Biochemist: The target is a luciferase-like domain-containing protein from the SAR202 cluster.

Target sequence: MKFALFFLASWTEKDTVHQSRVYREVLEQVQYAEELGFDSLWIAEHHSSRYGIFPSLMPILSHIAAKTKTIRLGAGVSVLPFHNPIRLAEEAAMVDLLSDGRLNFGVGRGSADYEYGNFKIDFDSRDDRFREVLDIILGLWTTEDFTYHGRYY

Starting minibinder: MRVFEIDDDFEDEDEAVAFAFAVVEELAGGKIEEEDYYIRFVYDDDDDDDDNVLVALIVYKEPN

The predicted pose of the binder on its target:
């Protein structure tokens, strides 16, 4: 039997709790889960939302990588249309290297129309954008002198 | 590194449940039987009336 821990939301709307405390509590829970032999953790990406304070996953996963040894580090998920594919590919590679190969890079398109509006991205373009970003990221990791002529990126 | 393509284009109100199930299937490396996994959701219980799912505990078997 294997265990995974998935951080879906990390904030409530009713509290004056300092946000830095939320980060420390997540880290403590992750370190305890590792001590108990959990296989992986996953953190959801949220923007402009009271659901959580993880708008960028690679920074928090990098921080966790430095404080853990064995637990796998999951992006659950990176919302690809919101990212520059070059920057995300570089950051994901750095987290994987800093964690000695523990990155589980989950990718998706997100389902929150209001987040797309805040990024000024047409919600109906999410499938095409997702595919394009992923193709670029995989190309950057697998091909020397990679060049891509995309519609959006 | 491992890359996980998650189909997260949900139209129904059980987004958190559907997402956790998709993650379980990817972690298990394929289709998983009902008895081979368990998911427990932890809510923010500060009010009686209105809860958000904070964390999912996922227990699963790898196939084979």
């Amino acid at each position: 039997m294997k265990f995974a821990l998935f951080f879906l939301a990390s904030w409530t709307e009713k509290d004056t709790v300092h946000q830095s405390r939320v980060y420390r509590e997540v880290l403590e829970q992750v370190q305890y889960a590792e001590e108990l032999g959990f296989d992986s953790l996953w953190i959801a990406e949220h923007h402009s939302s009271r659901y959580g304070i993880f708008p960028s996953l690679m920074p928090i996963l990098s921080h966790i990588a430095a404080k853990t040894k064995t637990i796998r580090l999951g992006a659950g998920v990176s919302v690809l249309p919101f990212h520059n594919p070059i920057r995300l590919a570089e950051e994901a590679a750095m987290v994987d290297l800093l964690s000695d190969g523990r990155l589980n890079f989950g990718v998706g398109r997100g389902s929150a129309d209001y987040e797309y509006g805040n990024f000024k991205i047409d919600f109906d373009s999410r499938d095409d954008r997702f595919r394009e970003v992923l193709d670029i990221i995989l190309g950057l990791w697998t091909t020397e002198d990679f060049t891509y002529h995309g519609r959006y990126y | 590194m491992r890359v996980f393509e998650i189909d997260d284009d949900f139209e129904d109100e059980d987004e958190a449940v559907a997402f956790a199930f998709a993650v379980v299937e990817e972690l298990a490396g394929g289709k998983i039987e009902e008895e081979d996994y368990y998911i427990r959701f932890v809510y923010d219980d500060d009010d009686d009336d209105d809860d958000n799912v904070l964390v999912a505990l996922i227990v699963y078997k790898e196939p084979n």

Structural biologist: All the structures and binding effects we discuss are computed predictions rather than measurements.

Biochemist: What do the binder mutations R2E, L54V and V59A do?

Structural biologist: Predicted affinity is about the same, so the starting design remains our reference, the best so far. All three positions lie in strands, but neither design docks reliably enough to interpret contacts.

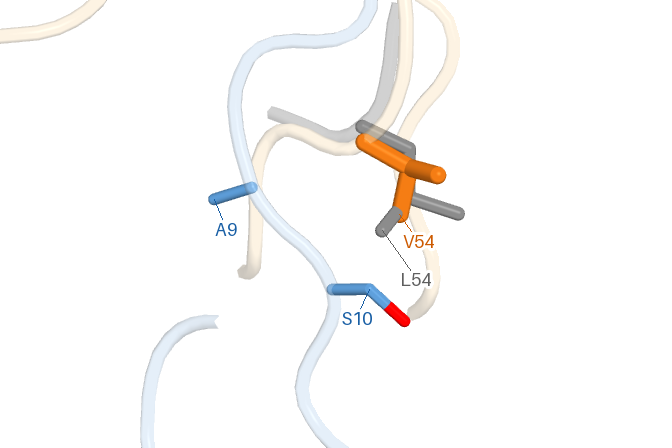
L54V beside target Ala9 and Ser10, with the old side chain gray, the new one orange and target residues blue. The close-ups each come from a single predicted structure, whose polar contacts are dashed; the discussion ignores those that don't recur across predictions.

Biochemist: What about M1Q with V59R?

Structural biologist: That mutant underperforms in silico. Hydrophobic side chains become polar at the binder's N-terminus and in its third strand, but with the binding mode still uncertain, contacts offer no explanation.

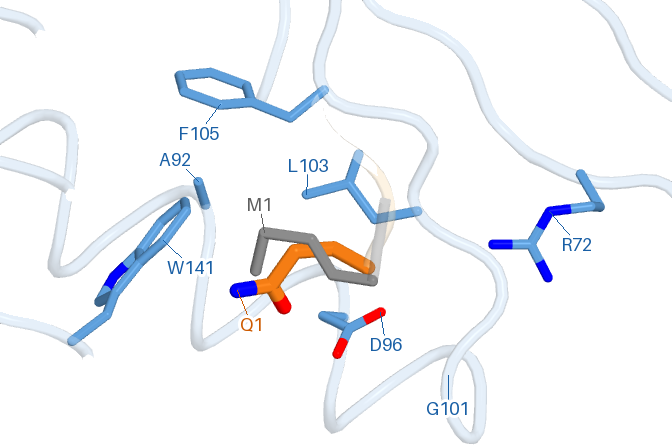
M1Q with target residues including Leu103, Phe105 and Trp141.

Biochemist: And F10Y with V59A?

Structural biologist: Predicted affinity is higher, making this the reference. A defined complex emerges: binder Ala59 rests against target Met1 and Phe3, while the binder's loop residue Tyr10 grazes target Ser111. V59A brought no gain in its earlier combination, so I cannot credit it alone.

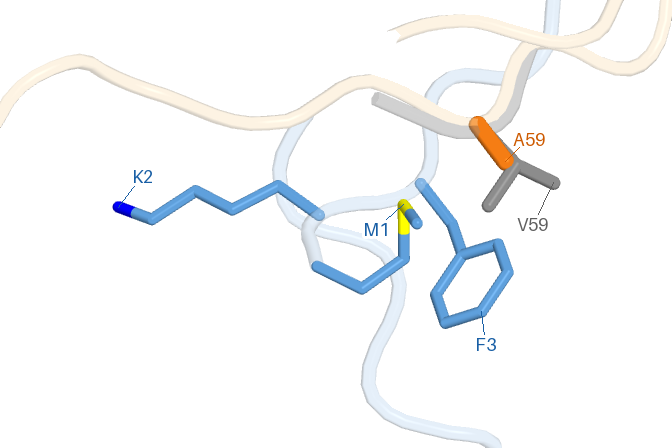
V59A beside target Met1, Lys2 and Phe3.

Biochemist: How do E5L and Y60M fare?

Structural biologist: They are computed to be strongly unfavorable, and the docking becomes uncertain. In the reference, binder Glu5 forms a salt bridge with target Arg131, and binder Tyr60 hydrogen-bonds to target Asp39. Neither hydrophobic replacement can reproduce those polar interactions, which may explain the drop.

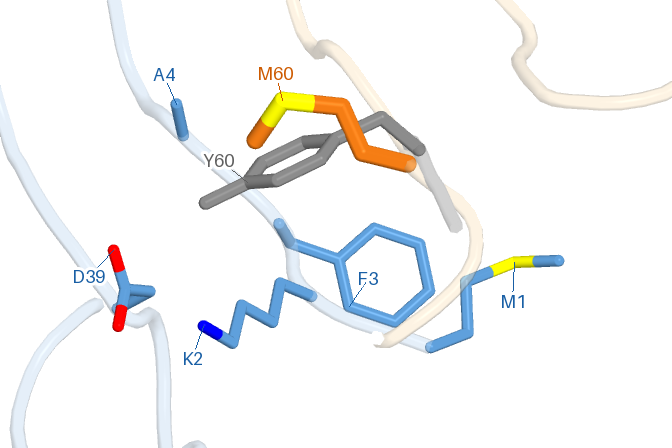
Y60M with target residues including Lys2 and Asp39.

Biochemist: What happens with V55P and L57F?

Structural biologist: Predicted affinity is lower, with no dependable placement. Binder Val55 had contacted target Leu5 and Phe7, and binder Leu57 target Phe38. Proline may distort the third strand, or phenylalanine may crowd the interface.

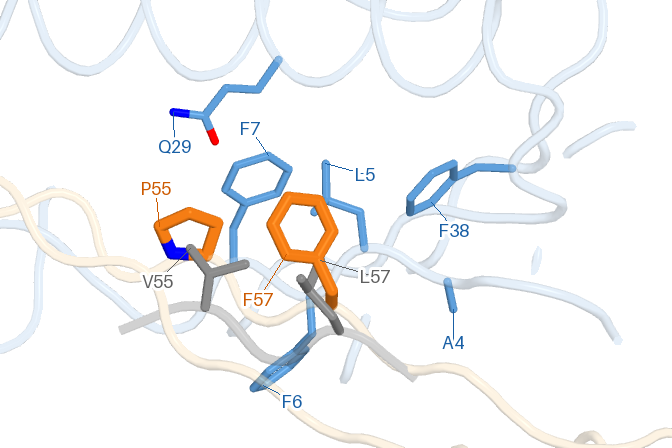
V55P and L57F near target Leu5, Phe7 and Phe38.

Biochemist: And L27A, N52M and A56W together?

Structural biologist: This mutant also underperforms in silico and cannot be placed reliably. In the reference, binder Leu27 touches target Trp42, while binder Asn52 and Ala56 make backbone hydrogen bonds with target Trp11 and Phe6, respectively. Lost packing or tryptophan's bulk could be responsible.

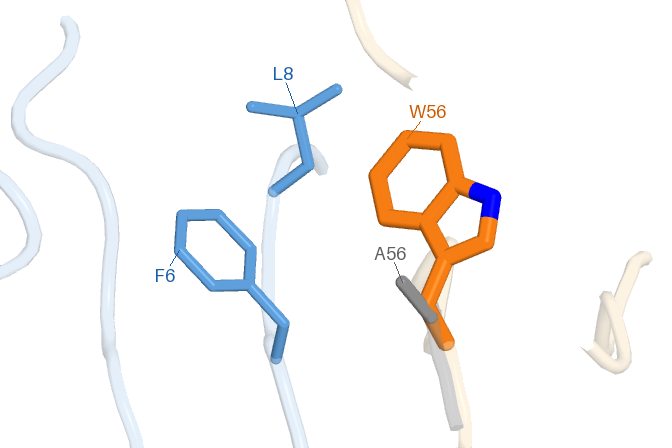
A56W beside target Phe6 and Leu8.

Biochemist: What comes of A20L with V55K?

Structural biologist: The pair is computed to be favorable and is carried forward. In the binder's helix, Leu20 reaches target Phe6 and Leu8, where alanine made no consistent contact. Binder Lys55 retains valine's contacts with target Leu5 and Phe7 and adds a hydrogen bond to Gln29. Its hydrocarbon stem and polar tip seem suited to that mixed surface.

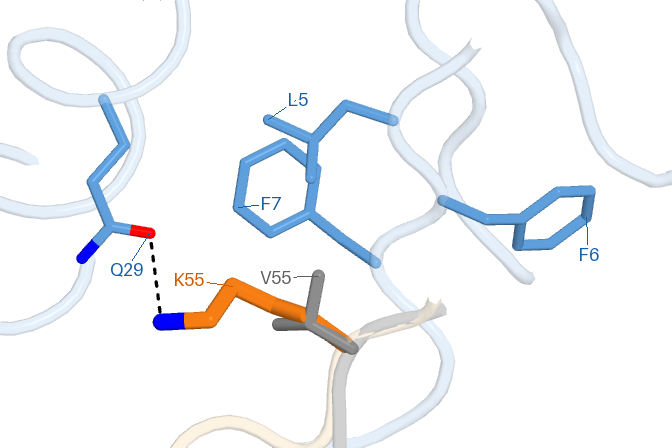
V55K with target Leu5, Phe6, Phe7 and Gln29.

Biochemist: How about A16L and V23I in the helix?

Structural biologist: They outperform the reference in silico, and both stay. Unlike alanine, binder Leu16 reaches target Leu8, and binder Ile23 adds target Trp42 to valine's contact with Phe6. The larger side chains plausibly fill this hydrophobic surface better, although binder Ile6 and Phe19 lose contacts.

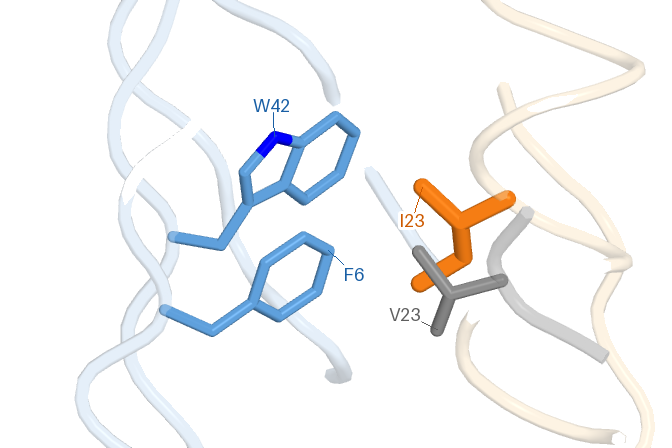
V23I beside target Phe6 and Trp42.

Biochemist: What do F21K, Y38E and V53P give?

Structural biologist: Higher predicted affinity, and a new reference. In a binder loop, Pro53 settles against target Leu8, which valine only brushed. Binder Phe19 regains target Phe6, and binder Phe41 meets target Leu8. Positions 21 and 38 make no persistent target contact before or after, so their contribution is unclear.

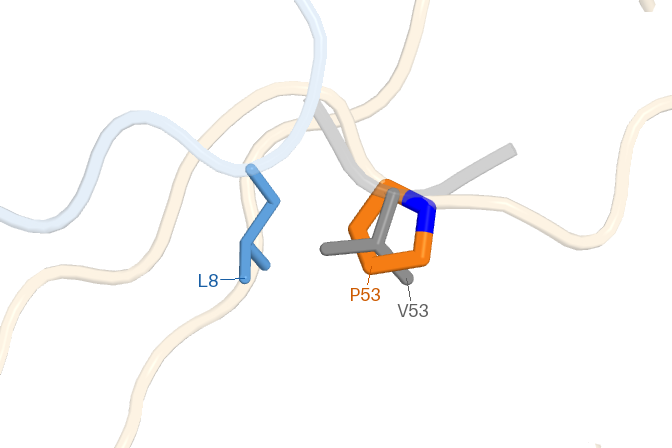
V53P beside target Leu8.

Biochemist: And R2E, E5K and I58M?

Structural biologist: That combination is computed to be unfavorable. Binder position 2 keeps its backbone bonds, and Met58 adds packing against target Ala4 and Phe6. However, E5K removes the salt bridge to target Arg131, a plausible cost even though binder Asp8 gains one with target Arg109.

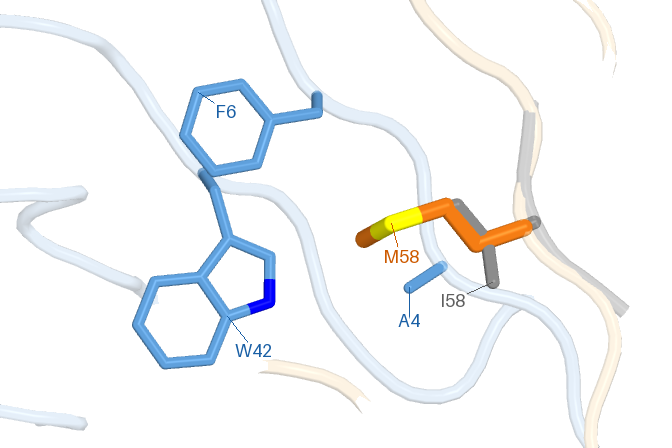
I58M with target Ala4, Phe6 and Trp42.

Biochemist: What about the loop mutations D44S and D47V?

Structural biologist: Predicted affinity is essentially unchanged, so the reference stands. Binder Asp44's hydrogen bond to target Thr12 disappears, as does binder Asp47's glancing contact with target Thr12 and Lys14. Those interactions appear dispensable.

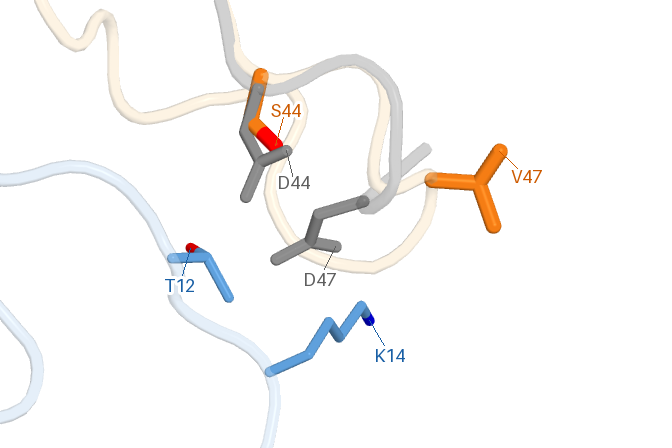
D44S and D47V near target Thr12 and Lys14.

Biochemist: How does I58M do alongside E26Q and P63V?

Structural biologist: This mutant outperforms in silico and becomes the reference. Binder Met58 keeps isoleucine's backbone bond to target Ala4 and again adds packing against Ala4 and Phe6. Binder positions 26 and 63 have no lasting target contact in either form. Methionine is thus the likeliest contributor, though it is never tested alone.

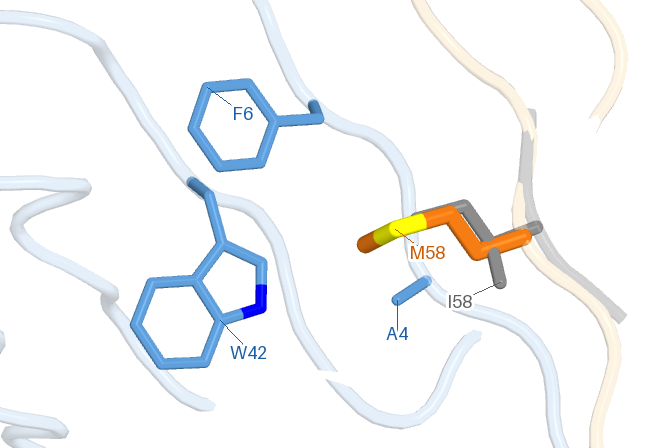
I58M beside target Ala4, Phe6 and Trp42.

Biochemist: And M1L with F41M?

Structural biologist: Predicted affinity is lower. Binder Leu1 keeps most of methionine's contacts but misses target Ala92, while Met41 in the second strand only skims target Leu8, where phenylalanine sat snugly. Either loss of packing could matter.

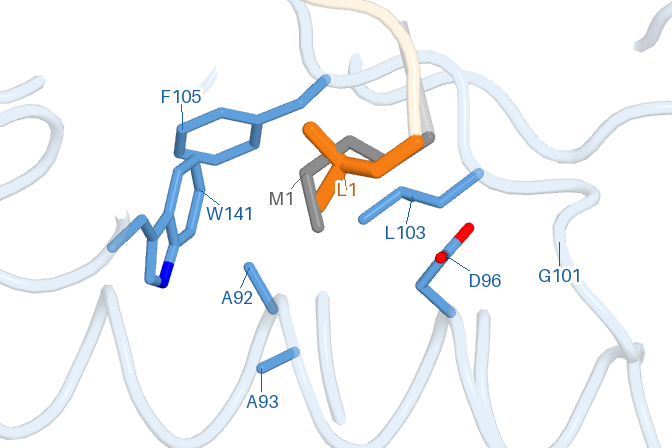
M1L with target residues including Ala92, Asp96 and Trp141.

Biochemist: What follows from F19A, L54M and A59P?

Structural biologist: Predicted affinity is far lower, and no clear binding mode survives. Alanine removes the binder's Phe19 ring, which lay against target Phe6 and Val77. Binder Leu54 had paired with the backbone of target Leu8 and Ala9, and binder Ala59 touched target Met1 and Phe3. Proline may disrupt that strand, but the effects cannot be separated.

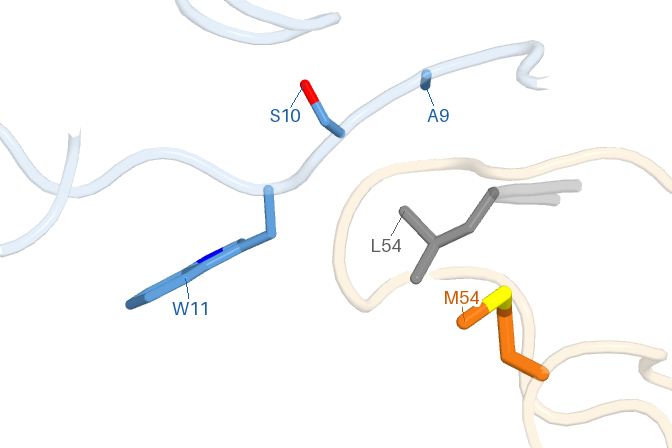
L54M, overlaid on the earlier design's pose, with target Ala9, Ser10 and Trp11.

Biochemist: What about F4K, A56Q and K61A?

Structural biologist: They underperform badly in silico, leaving the complex ill defined. Binder Phe4 had nestled against target Trp42 and Asn104, where burying a charge would probably be costly. Glutamine might also crowd binder position 56, whose backbone pairs with target Phe6, and K61A shortens a residue that touched target Met1.

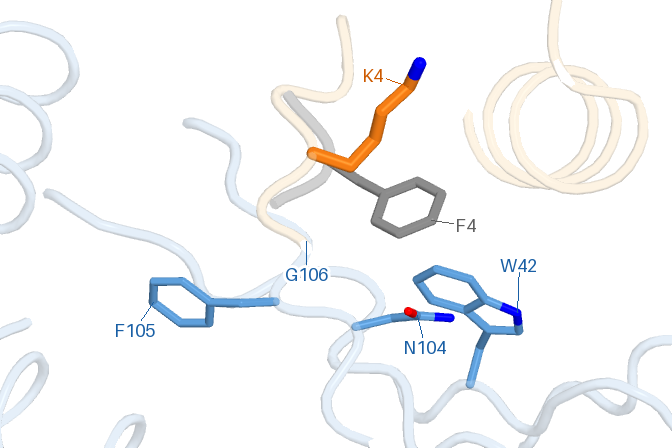
F4K with target Trp42, Asn104, Phe105 and Gly106.

Biochemist: And L27D with K61E?

Structural biologist: The pair is computed to be unfavorable. Binder Asp27 gains a salt bridge to target Lys2, but gives up leucine's contact with target Trp42 and approaches the negatively charged target Asp39. That looks like a poor trade. Binder Glu61 still touches target Met1 and adds a hydrogen bond to its backbone.

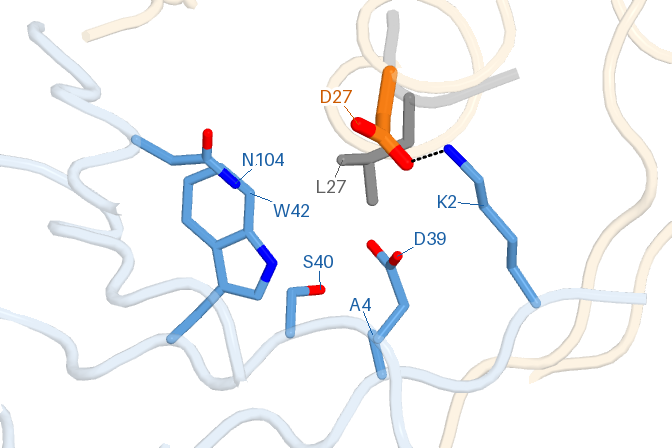
L27D with target residues including Lys2, Asp39 and Trp42.

Biochemist: How do R2K, Y10D and K55V compare?

Structural biologist: They lower predicted affinity. Binder Lys2 sits near the like-charged target Arg72, and binder Asp10 loses tyrosine's backbone hydrogen bond to target Ser111. Binder Val55 adds contact with target Trp11 but forfeits the bond to Gln29. Any of these might contribute.

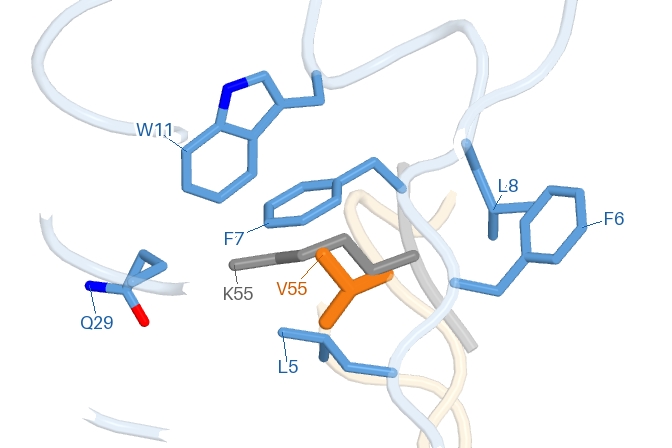
K55V with target residues including Phe7, Trp11 and Gln29.

Biochemist: And D9T, L27F and Y60M?

Structural biologist: These are computed to be highly unfavorable. Binder Thr9 lacks aspartate's salt bridge to target Arg126, and binder Phe27 contacts target Lys2 instead of Trp42. Binder Met60 keeps its backbone pairing but loses the hydrogen bond to target Asp39. Both mutants containing Y60M fare very poorly, though neither isolates it.

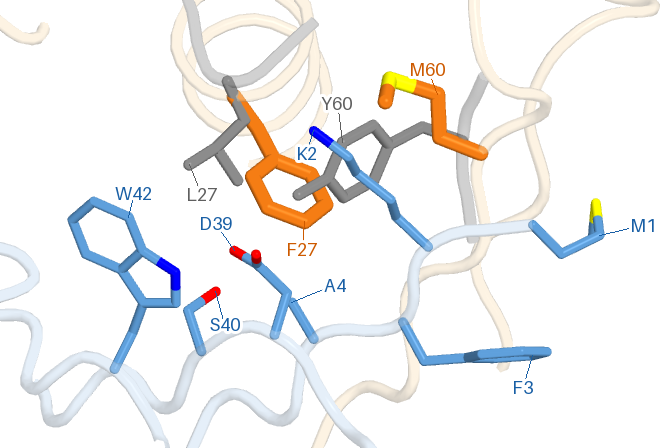
Y60M and L27F near target Lys2, Asp39 and Trp42.

Biochemist: Which design is best overall?

Structural biologist: The one carrying F10Y, A16L, A20L, F21K, V23I, E26Q, Y38E, V53P, K55 from V55K, I58M, V59A and P63V. Its predicted affinity is far higher than the starting design's, and its interface is modelled with confidence.

Its sequence: MRVFEIDDDYEDEDELVAFLKAIVEQLAGGKIEEEDYEIRFVYDDDDDDDDNPLKALMAYKEVN

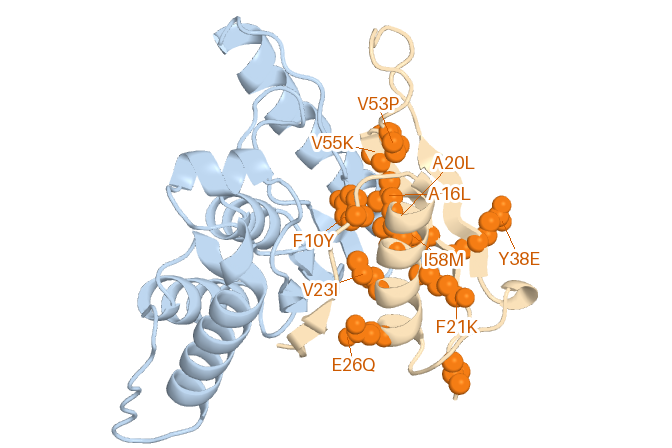
The final complex, with the target pale blue, the binder pale orange and side chains that differ from the start as orange spheres.

Biochemist: So what does this target want from a binder?

Structural biologist: The predictions favor two binder strands that pair with the target's backbone. Binder positions 2, 4 and 6 run along target Leu103 to Val107, and positions 54, 56, 58 and 60 along target Lys2 to Ala9.

They also favor substantial hydrophobic side chains. Binder Leu16, Phe19, Leu20, Ile23 and Leu27 cover target Phe6, Leu8 and Trp42, helped by binder Phe4, Phe41, Pro53 and Met58. The binder's Met1 occupies a separate patch by target Ala92 and Trp141, while a small alanine suffices at binder position 59.

Around that core, they favor matched polar partners: binder Glu5 and Asp9 for target Arg131 and Arg126, and binder Lys55 and Tyr60 for target Gln29 and Asp39.

They argue against proline within the third strand, charge at binder positions 4 and 27, trimming the helix's hydrophobic face, and removing those polar partners. Because the mutations come in groups, each single-position preference remains an inference.